User: The target is a putative 3-oxoacyl-[acyl-carrier protein] reductase from the FCB group of bacteria: MKYAVVTGGTSGMGLGVAKMLLSKGYYVFTTYVGSDFTEKIENFEALKIDQTNRAEVYKFIDYVKSKTDHLDCLHCNAGISIRKSFTEYEDKDWDAMMEVAVNSHYIICREFFPIIPPGSRILFTGSQMGVDPHAMVLAYGVTKSAVHALCKNLVKEFEGTGTTINTVVPGFVETPWQKEKPEDIKQNIYKKTAIHRFATIDEIVDAFRFCIDNPFVNGSLIEVNGGYNYK

The starting design is an 82-residue minibinder: SREYLERLAEEGAERIQRDPSFRLVVIPDPDREDADLLVQVVRQRRGGKLRIHVNVYEVRLDEYGRYLSVKLLFRRVIEVPD

Modelled complex:
């Protein structure tokens, strides 16, 4: 049995990747916050873990280690996006975004390292906002740039094992939250890409699948953004 | 055999103590002509204690060095006093 962790895997892109891993025969552990997750999915365990809280992160790690002696895929996906003008960010906003996206995933990678077999897969969810600057997302953009750097730096730690570490860098992705936006706002977002629409979740998941299936893709930032910045 | 795997783990643990940059070695599996043994050693520090994880995997590789299979055979965690 192959085992995987997907952080933030009960919704959106995280759930999409979790389902793809399930279809490949992985048993999947995931984290979530908020309302209880009650959906029953075979070979899928969702744990309510606040990744701003290190004690809960270590509890999650210990739980996974109590269930398996090997972890074959790790998807560092959880993140917080807080949109504010530069001077309106509070320290707690910054701290939360850094703690979830960067610090918790560093800890998770470090603590799972001894049980990750040769030929495994580590995946990060990046963001276009970590590549190109955008107004109102300074803190989020910085955290995602740090996620991109964490991916690249981990490559050397797995040298000789055949484990690959990659980041998929989405642009704007269709989610239920995006569907509820006013049409004029959605049209403004569409115009930022050459394709003039949001990516589907499946289009992003395909990039993660590529990273899993291709053993020579390693240390890459794979942008899936519909031609953002070429318009 | 388990005794052989334990000897490999001890040798790996000793090697990383002499050479902190040591990470892994691949040797032929004496029990299988189509497989190798991958001995991996990981240093981990927790609360001032040094832990040495030694993992022994049976691996099968294709002609390009891609993994056809990977199986954990043995794991030992050794705590080393400061």
């Amino acid at each position: 049995m192959k085992y995987a962790v997907v952080t933030g895997g009960t919704s959106g892109m995280g759930l999409g990747v979790a389902k793809m891993l399930l279809s490949k025969g992985y048993y999947v552990f995931t984290t979530y916050v908020g309302s209880d997750f009650t959906e029953k999915i075979e070979n899928f365990e969702a744990l309510k873990i606040d990744q701003t809280n290190r004690a809960e992160v270590y509890k999650f790690i210990d739980y996974v280690k109590s269930k398996t002696d090997h972890l074959d895929c790790l998807h560092c996906n959880a993140g917080i996006s807080i949109r504010k003008s530069f001077t309106e960010y509070e320290d707690k906003d910054w701290d939360a975004m850094m703690e979830v996206a960067v610090n918790s995933h560093y800890i998770i990678c470090r603590e799972f390292f001894p049980i990750i077999p040769p030929g495994s897969r580590i995946l990060f969810t990046g963001s276009q906002m970590g590549v190109d600057p955008h107004a109102m997302v300074l803190a989020y953009g910085v955290t995602k740039s740090a996620v991109h750097a964490l991916c690249k730096n981990l490559v050397k730690e797995f040298e000789g094992t055949g484990t690959t570490i990659n980041t998929v860098v989405p642009g704007f992705v269709e989610t239920p939250w995006q569907k509820e936006k006013p049409e004029d706002i959605k049209q403004n977002i569409y115009k930022k890409t050459a394709i003039h629409r949001f990516a589907t979740i499946d289009e992003i998941v395909d990039a993660f699948r590529f990273c899993i299936d291709n053993p020579f893709v390693n240390g890459s930032l794979i942008e899936v953004n519909g031609g953002y910045n070429y318009k | 055999s388990r005794e052989y795997l334990e000897r490999l783990a001890e040798e790996g643990a000793e090697r990383i103590q002499r050479d902190p940059s040591f990470r892994l070695v691949v040797i032929p599996d004496p029990d299988r002509e189509d497989a190798d043994l991958l001995v991996q050693v990981v240093r981990q520090r927790r609360g001032g204690k040094l832990r040495i994880h030694v993992n022994v995997y049976e691996v099968r590789l294709d002609e390009y060095g891609r993994y056809l299979s990977v199986k954990l055979l043995f794991r030992r965690v050794i705590e080393v006093p400061d």

How does it sit?

Reply: The binder lays its strands across the target's 114–118 loop, with Asn55 hydrogen-bonding to the backbone of target Pro114. Binder Leu38, Tyr57, Tyr67 and Val70 surround target Pro118, while binder Arg23 and Leu24 reach the target's 159–161 loop. Every structure and binding outcome here is computed, not measured.

User: What does mutating the binder with Arg23Tyr + His53Phe do?

Reply: Predicted affinity holds steady, and the starting design stays. Loop residue Arg23 gives up its salt bridge and backbone hydrogen bond with target Glu159, and tyrosine finds no lasting partner. Phe53 rests on target Pro114 as histidine does. The salt bridge appears dispensable.

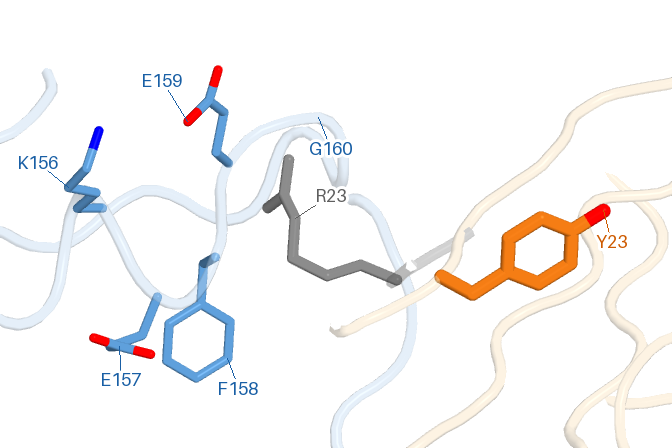
Arg23Tyr near target Glu159, with the old side chain gray, the new one orange and target residues blue. Throughout, dashed lines are the polar contacts of just the one model drawn; a bond that most other predictions lack is treated as absent in the text.

User: And Val42Met + His53Asn?

Reply: Computed binding is about the same, so neither is kept. Met42, on strand 2, covers target Phe113 and Pro114 like valine, while the smaller Asn53 only grazes that proline.

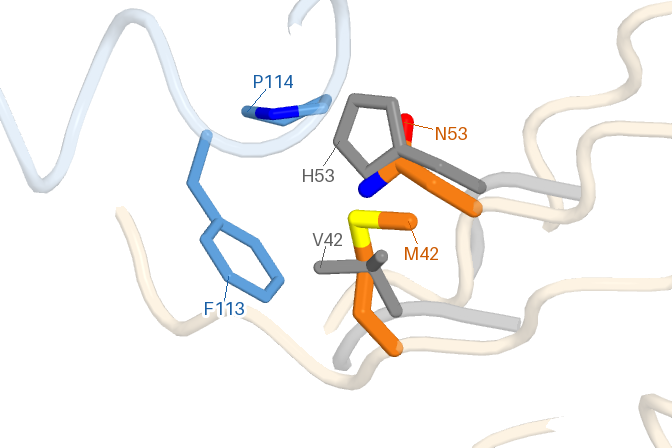
Val42Met + His53Asn beside target Phe113 and Pro114.

User: How about Arg46Lys + Tyr67Phe?

Reply: Predicted affinity hardly moves, and the pair is dropped. Lys46 preserves the salt bridge to target Glu111. Phe67 loses tyrosine's hydrogen bond to the target Thr161 backbone but still covers target Pro118, Gly119 and Thr161, adding Gly162. The ring may matter more than its hydroxyl.

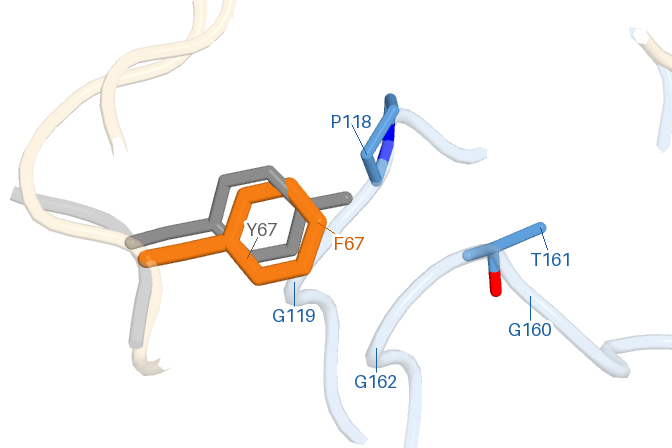
Tyr67Phe against target Pro118, Gly119, Thr161 and Gly162.

User: What happens with Val70Phe?

Reply: Computed binding goes down, so Val70 stays. This strand 4 valine touches target Pro118, and phenylalanine also reaches target His70 and Pro117. The added contacts don't explain the decline, though the ring may crowd its neighbors.

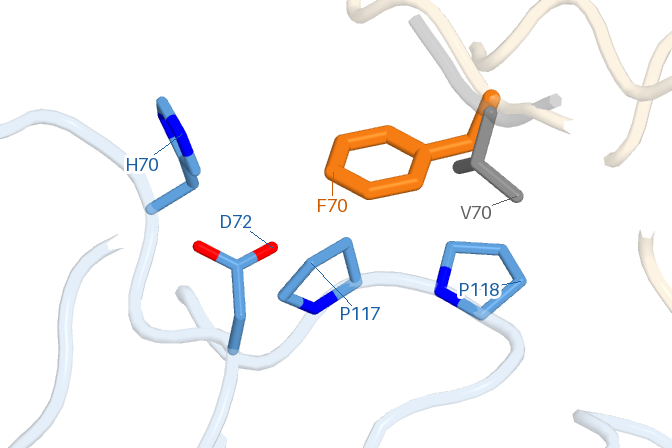
Val70Phe near target His70, Pro117 and Pro118.

User: And Asn55Trp?

Reply: It is predicted to diminish binding sharply and is discarded. With tryptophan on strand 3, the binder has no reliable placement. Asparagine's small amide bonds to the target Pro114 backbone, an arrangement that a bulky indole probably cannot reproduce.

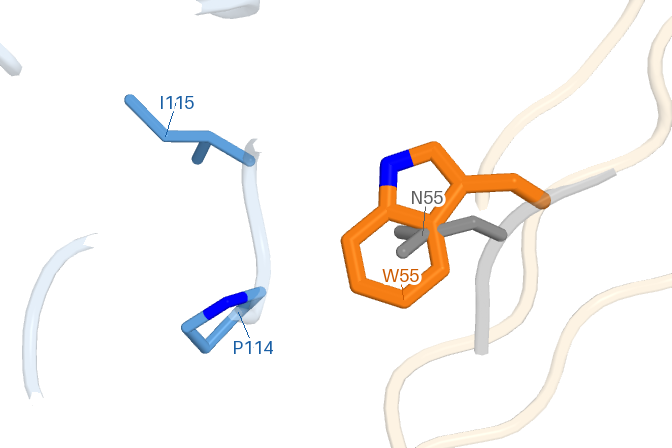
Asn55Trp beside target Pro114 and Ile115.

User: What about Arg46Lys + Tyr57Leu?

Reply: Predicted affinity falls steeply, and both are set aside. Lys46 still pairs with target Glu111 but sits near the like-charged target Lys65. Tyr57 spans target Pro117 and Pro118, whereas leucine reaches only Pro118. Aromatic rings stack well on prolines, and Arg46Lys is tolerated in an earlier pair, so the lost ring is the likelier cause.

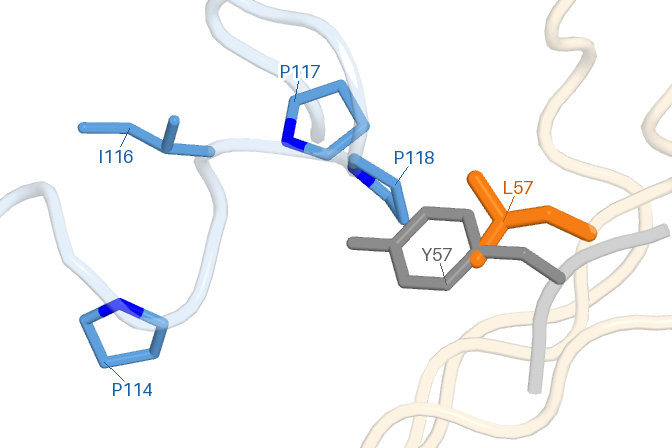
Tyr57Leu over target Pro117 and Pro118.

User: How does Tyr67Asp + Arg75Asn fare?

Reply: The pair is computed to be strongly unfavorable and is not kept. No dependable complex emerges. It removes the ring covering target Pro118, Gly119 and Thr161, along with the arginine that bonds to the backbones of target Asp69 and Pro114. Either loss could be responsible.

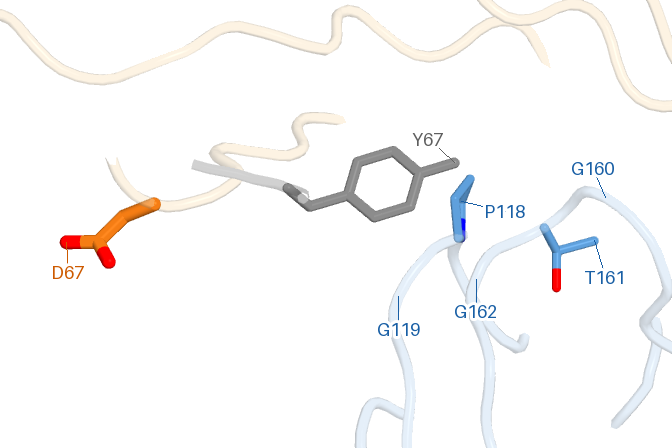
Tyr67Asp, laid onto the earlier design's pose, near target Pro118, Gly119 and Thr161.

User: And Leu38Lys + Leu72Tyr?

Reply: Computed binding goes far down, leaving the starting design in place. Lys38 retains leucine's contact with target Pro118 and adds a hydrogen bond to the target Gly160 backbone. Tyr72 meets target Asp69 as leucine does, but binder Leu24 and Arg75 lose contacts. Placing a charge beside the proline may be costly, though this round cannot separate the mutations.

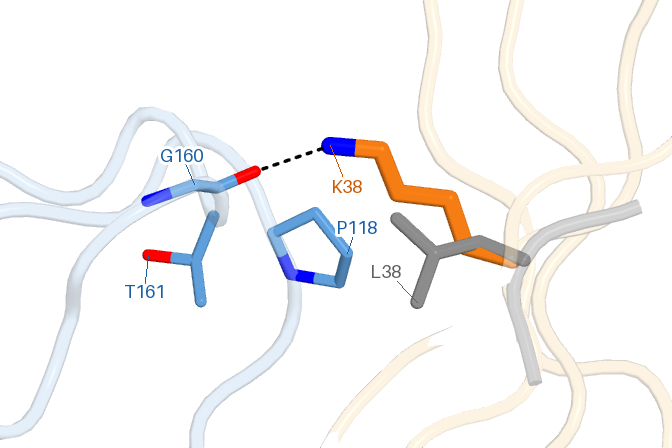
Leu38Lys near target Pro118, Gly160 and Thr161.

User: What does Leu38Phe do?

Reply: Predicted affinity rises, making this the best design so far. On strand 2, phenylalanine keeps leucine's contact with target Pro118 and extends to target Thr161. A broader nonpolar face plausibly bridges the two target loops.

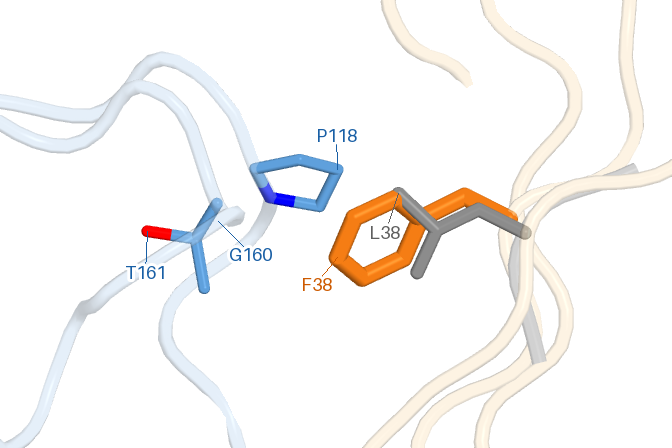
Leu38Phe beside target Pro118 and Thr161.

User: And Val42Phe, on that background?

Reply: It is computed to be unfavorable, so Val42 remains. Both side chains touch target Phe113 and Pro114, leaving no obvious explanation. Since flexible methionine is tolerated in an earlier pair, a rigid ring may simply fit less well.

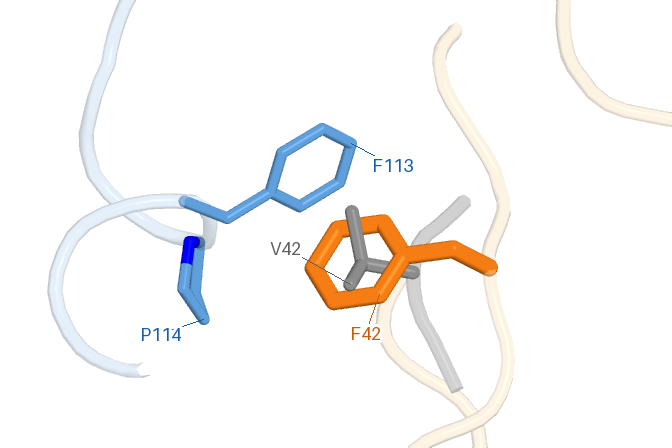
Val42Phe against target Phe113 and Pro114.

User: How about Arg75Phe?

Reply: Predicted affinity falls a long way, and arginine stays. From strand 4, it bonds to the target Asp69 backbone and leans on target Ile115. Phenylalanine cannot donate that hydrogen bond and merely brushes Asp69, which may contribute to the decline.

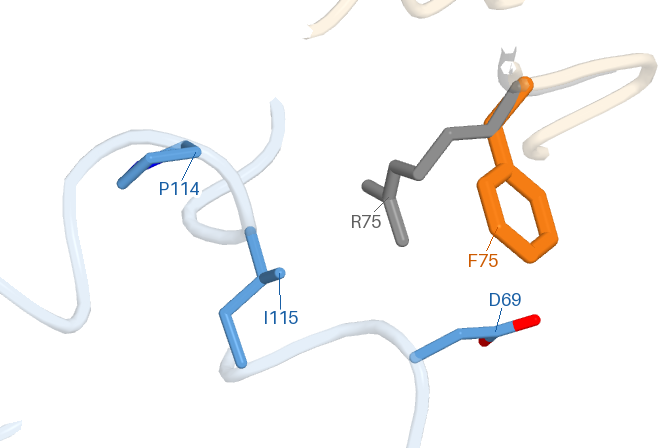
Arg75Phe near target Asp69 and Ile115.

User: What about Leu72Glu?

Reply: This mutation is predicted to diminish binding greatly and is dropped. Leucine rests against target Asp69, while glutamate brings a second negative charge to that spot, so repulsion is a likely contributor. Binder Arg75 also leaves target Ile115.

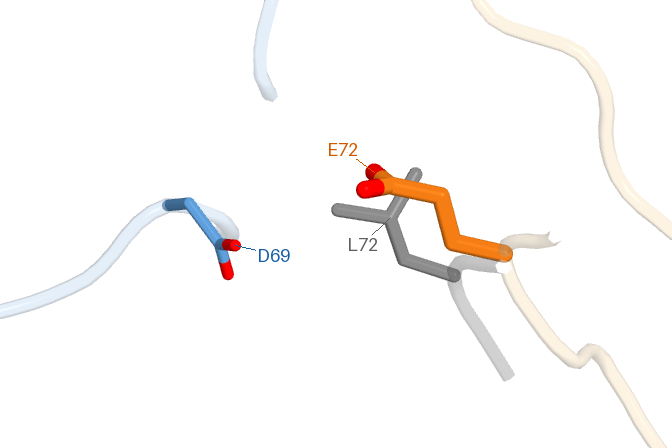
Leu72Glu beside target Asp69.

User: And Asn55Leu + Tyr57Met?

Reply: Computed binding goes down sharply, and the pair is discarded. The binder's position becomes uncertain. Leucine cannot make asparagine's hydrogen bond to target Pro114, and methionine offers no ring to target Pro117 and Pro118. This fits earlier rounds at both positions without isolating either.

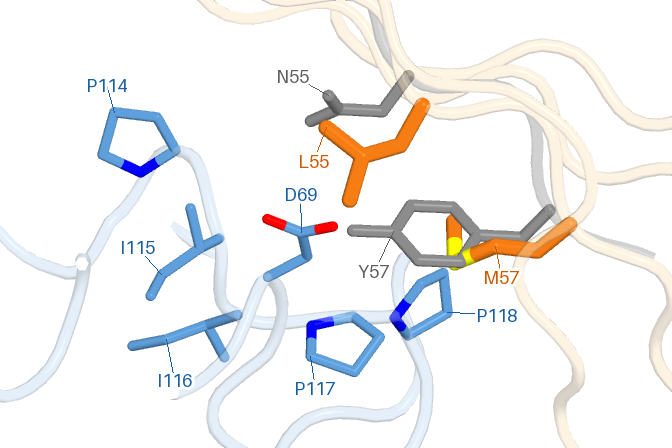
Asn55Leu + Tyr57Met along target Pro114, Pro117 and Pro118.

User: What happens with Leu24Phe + Gln40Lys?

Reply: The pair is predicted to boost binding and joins Phe38 in the best design so far. On strand 1, Leu24 at this stage touches only target Gly160, while phenylalanine also covers target Thr161. On strand 2, Gln40 scarcely reaches the target, but lysine lies against target Phe113 and bonds to its backbone and that of target Ile116. Its amine suits backbone carbonyls, although either mutation could supply the gain. Binder Arg75 loses its contacts here, so those alone may not explain the Arg75Phe result.

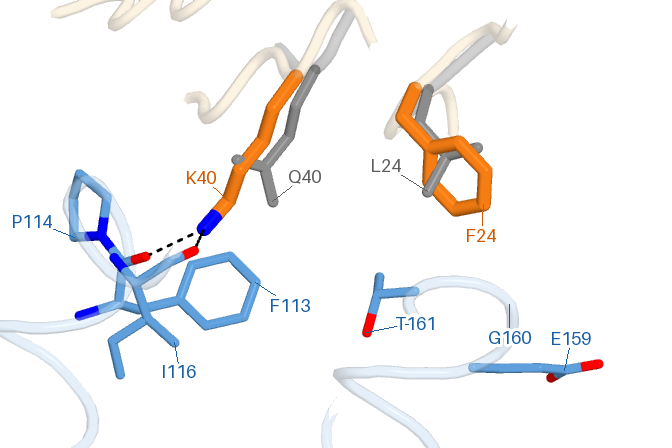
Leu24Phe + Gln40Lys near target Phe113, Ile116, Gly160 and Thr161.

User: And Gln44Ala + Phe74Tyr?

Reply: Computed binding goes up, and both are carried forward. Gln44 skims target Glu111 and Pro114, while alanine makes no steady contact, nor does either ring at binder position 74. Binder Arg46 also loses its salt bridge to target Glu111. The contacts don't account for this gain.

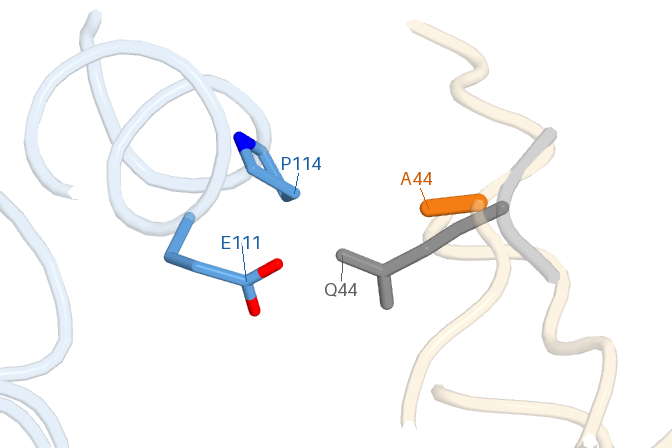
Gln44Ala near target Glu111 and Pro114.

User: How about Lys40Arg + Arg76Leu?

Reply: Predicted affinity is essentially unchanged, so the best design so far stands. Arg40 keeps lysine's contacts and adds a hydrogen bond to the target Pro114 backbone, while binder position 76 stays off the target. Either long, positive side chain seems to suit position 40.

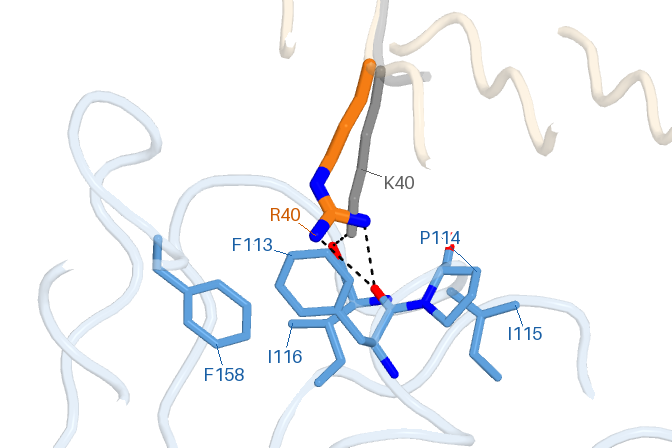
Lys40Arg beside target Phe113, Pro114 and Ile116.

User: And Tyr57Val + Arg66Tyr?

Reply: Together they are computed to be highly unfavorable, and neither is kept. The complex has no trustworthy arrangement. Valine removes the ring over target Pro117 and Pro118, and tyrosine replaces the loop arginine touching target Pro215. Every variant lacking Tyr57 fares much worse, but each carries a second mutation.

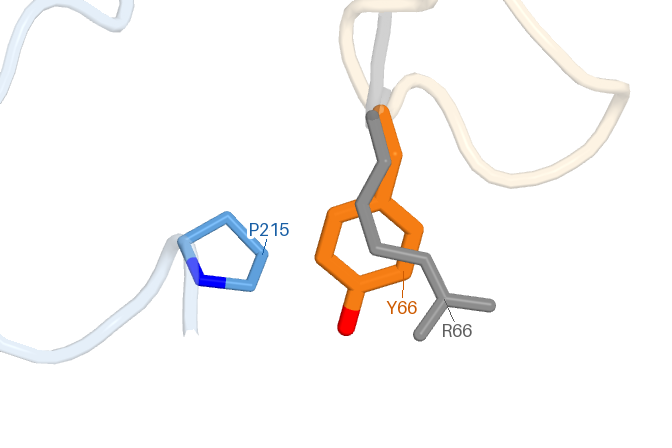
Arg66Tyr, laid onto the earlier design's pose, near target Pro215.

User: Which design is best overall?

Reply: The one carrying Leu24Phe + Leu38Phe + Gln40Lys + Gln44Ala + Phe74Tyr. Its predicted affinity is far above the starting design's, and its interface is modelled with confidence.

Its sequence is: SREYLERLAEEGAERIQRDPSFRFVVIPDPDREDADLFVKVVRARRGGKLRIHVNVYEVRLDEYGRYLSVKLLYRRVIEVPD

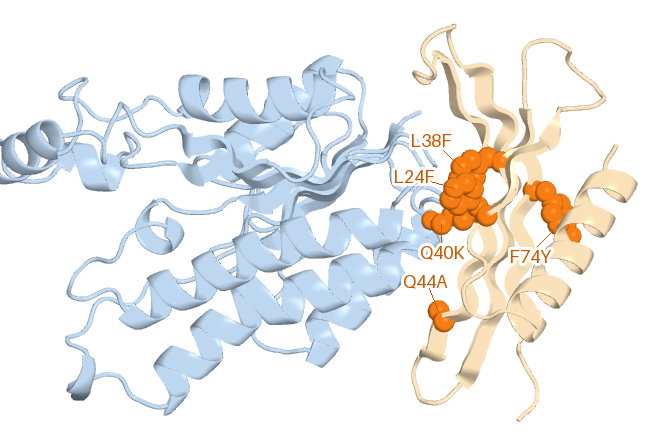
The final complex, with the target pale blue, the binder pale orange and side chains that differ from the start as orange spheres.

User: What does this target want from a binder?

Reply: The predictions favor aromatic cover over the target's Pro117, Pro118 and Thr161, supplied by binder Phe38, Tyr57 and Tyr67, with Phe24 alongside. They also favor hydrogen bonds to the target's exposed backbone, from a small amide at binder position 55 and lysine or arginine at 40. Binder positions 42 and 70 suit valine, 72 suits leucine, and Arg75 is worth retaining for reasons that remain unclear.

They argue against phenylalanine at binder positions 42, 70 or 75, tryptophan at 55, a negative charge facing target Asp69 and, less certainly, removing the rings at 57 or 67.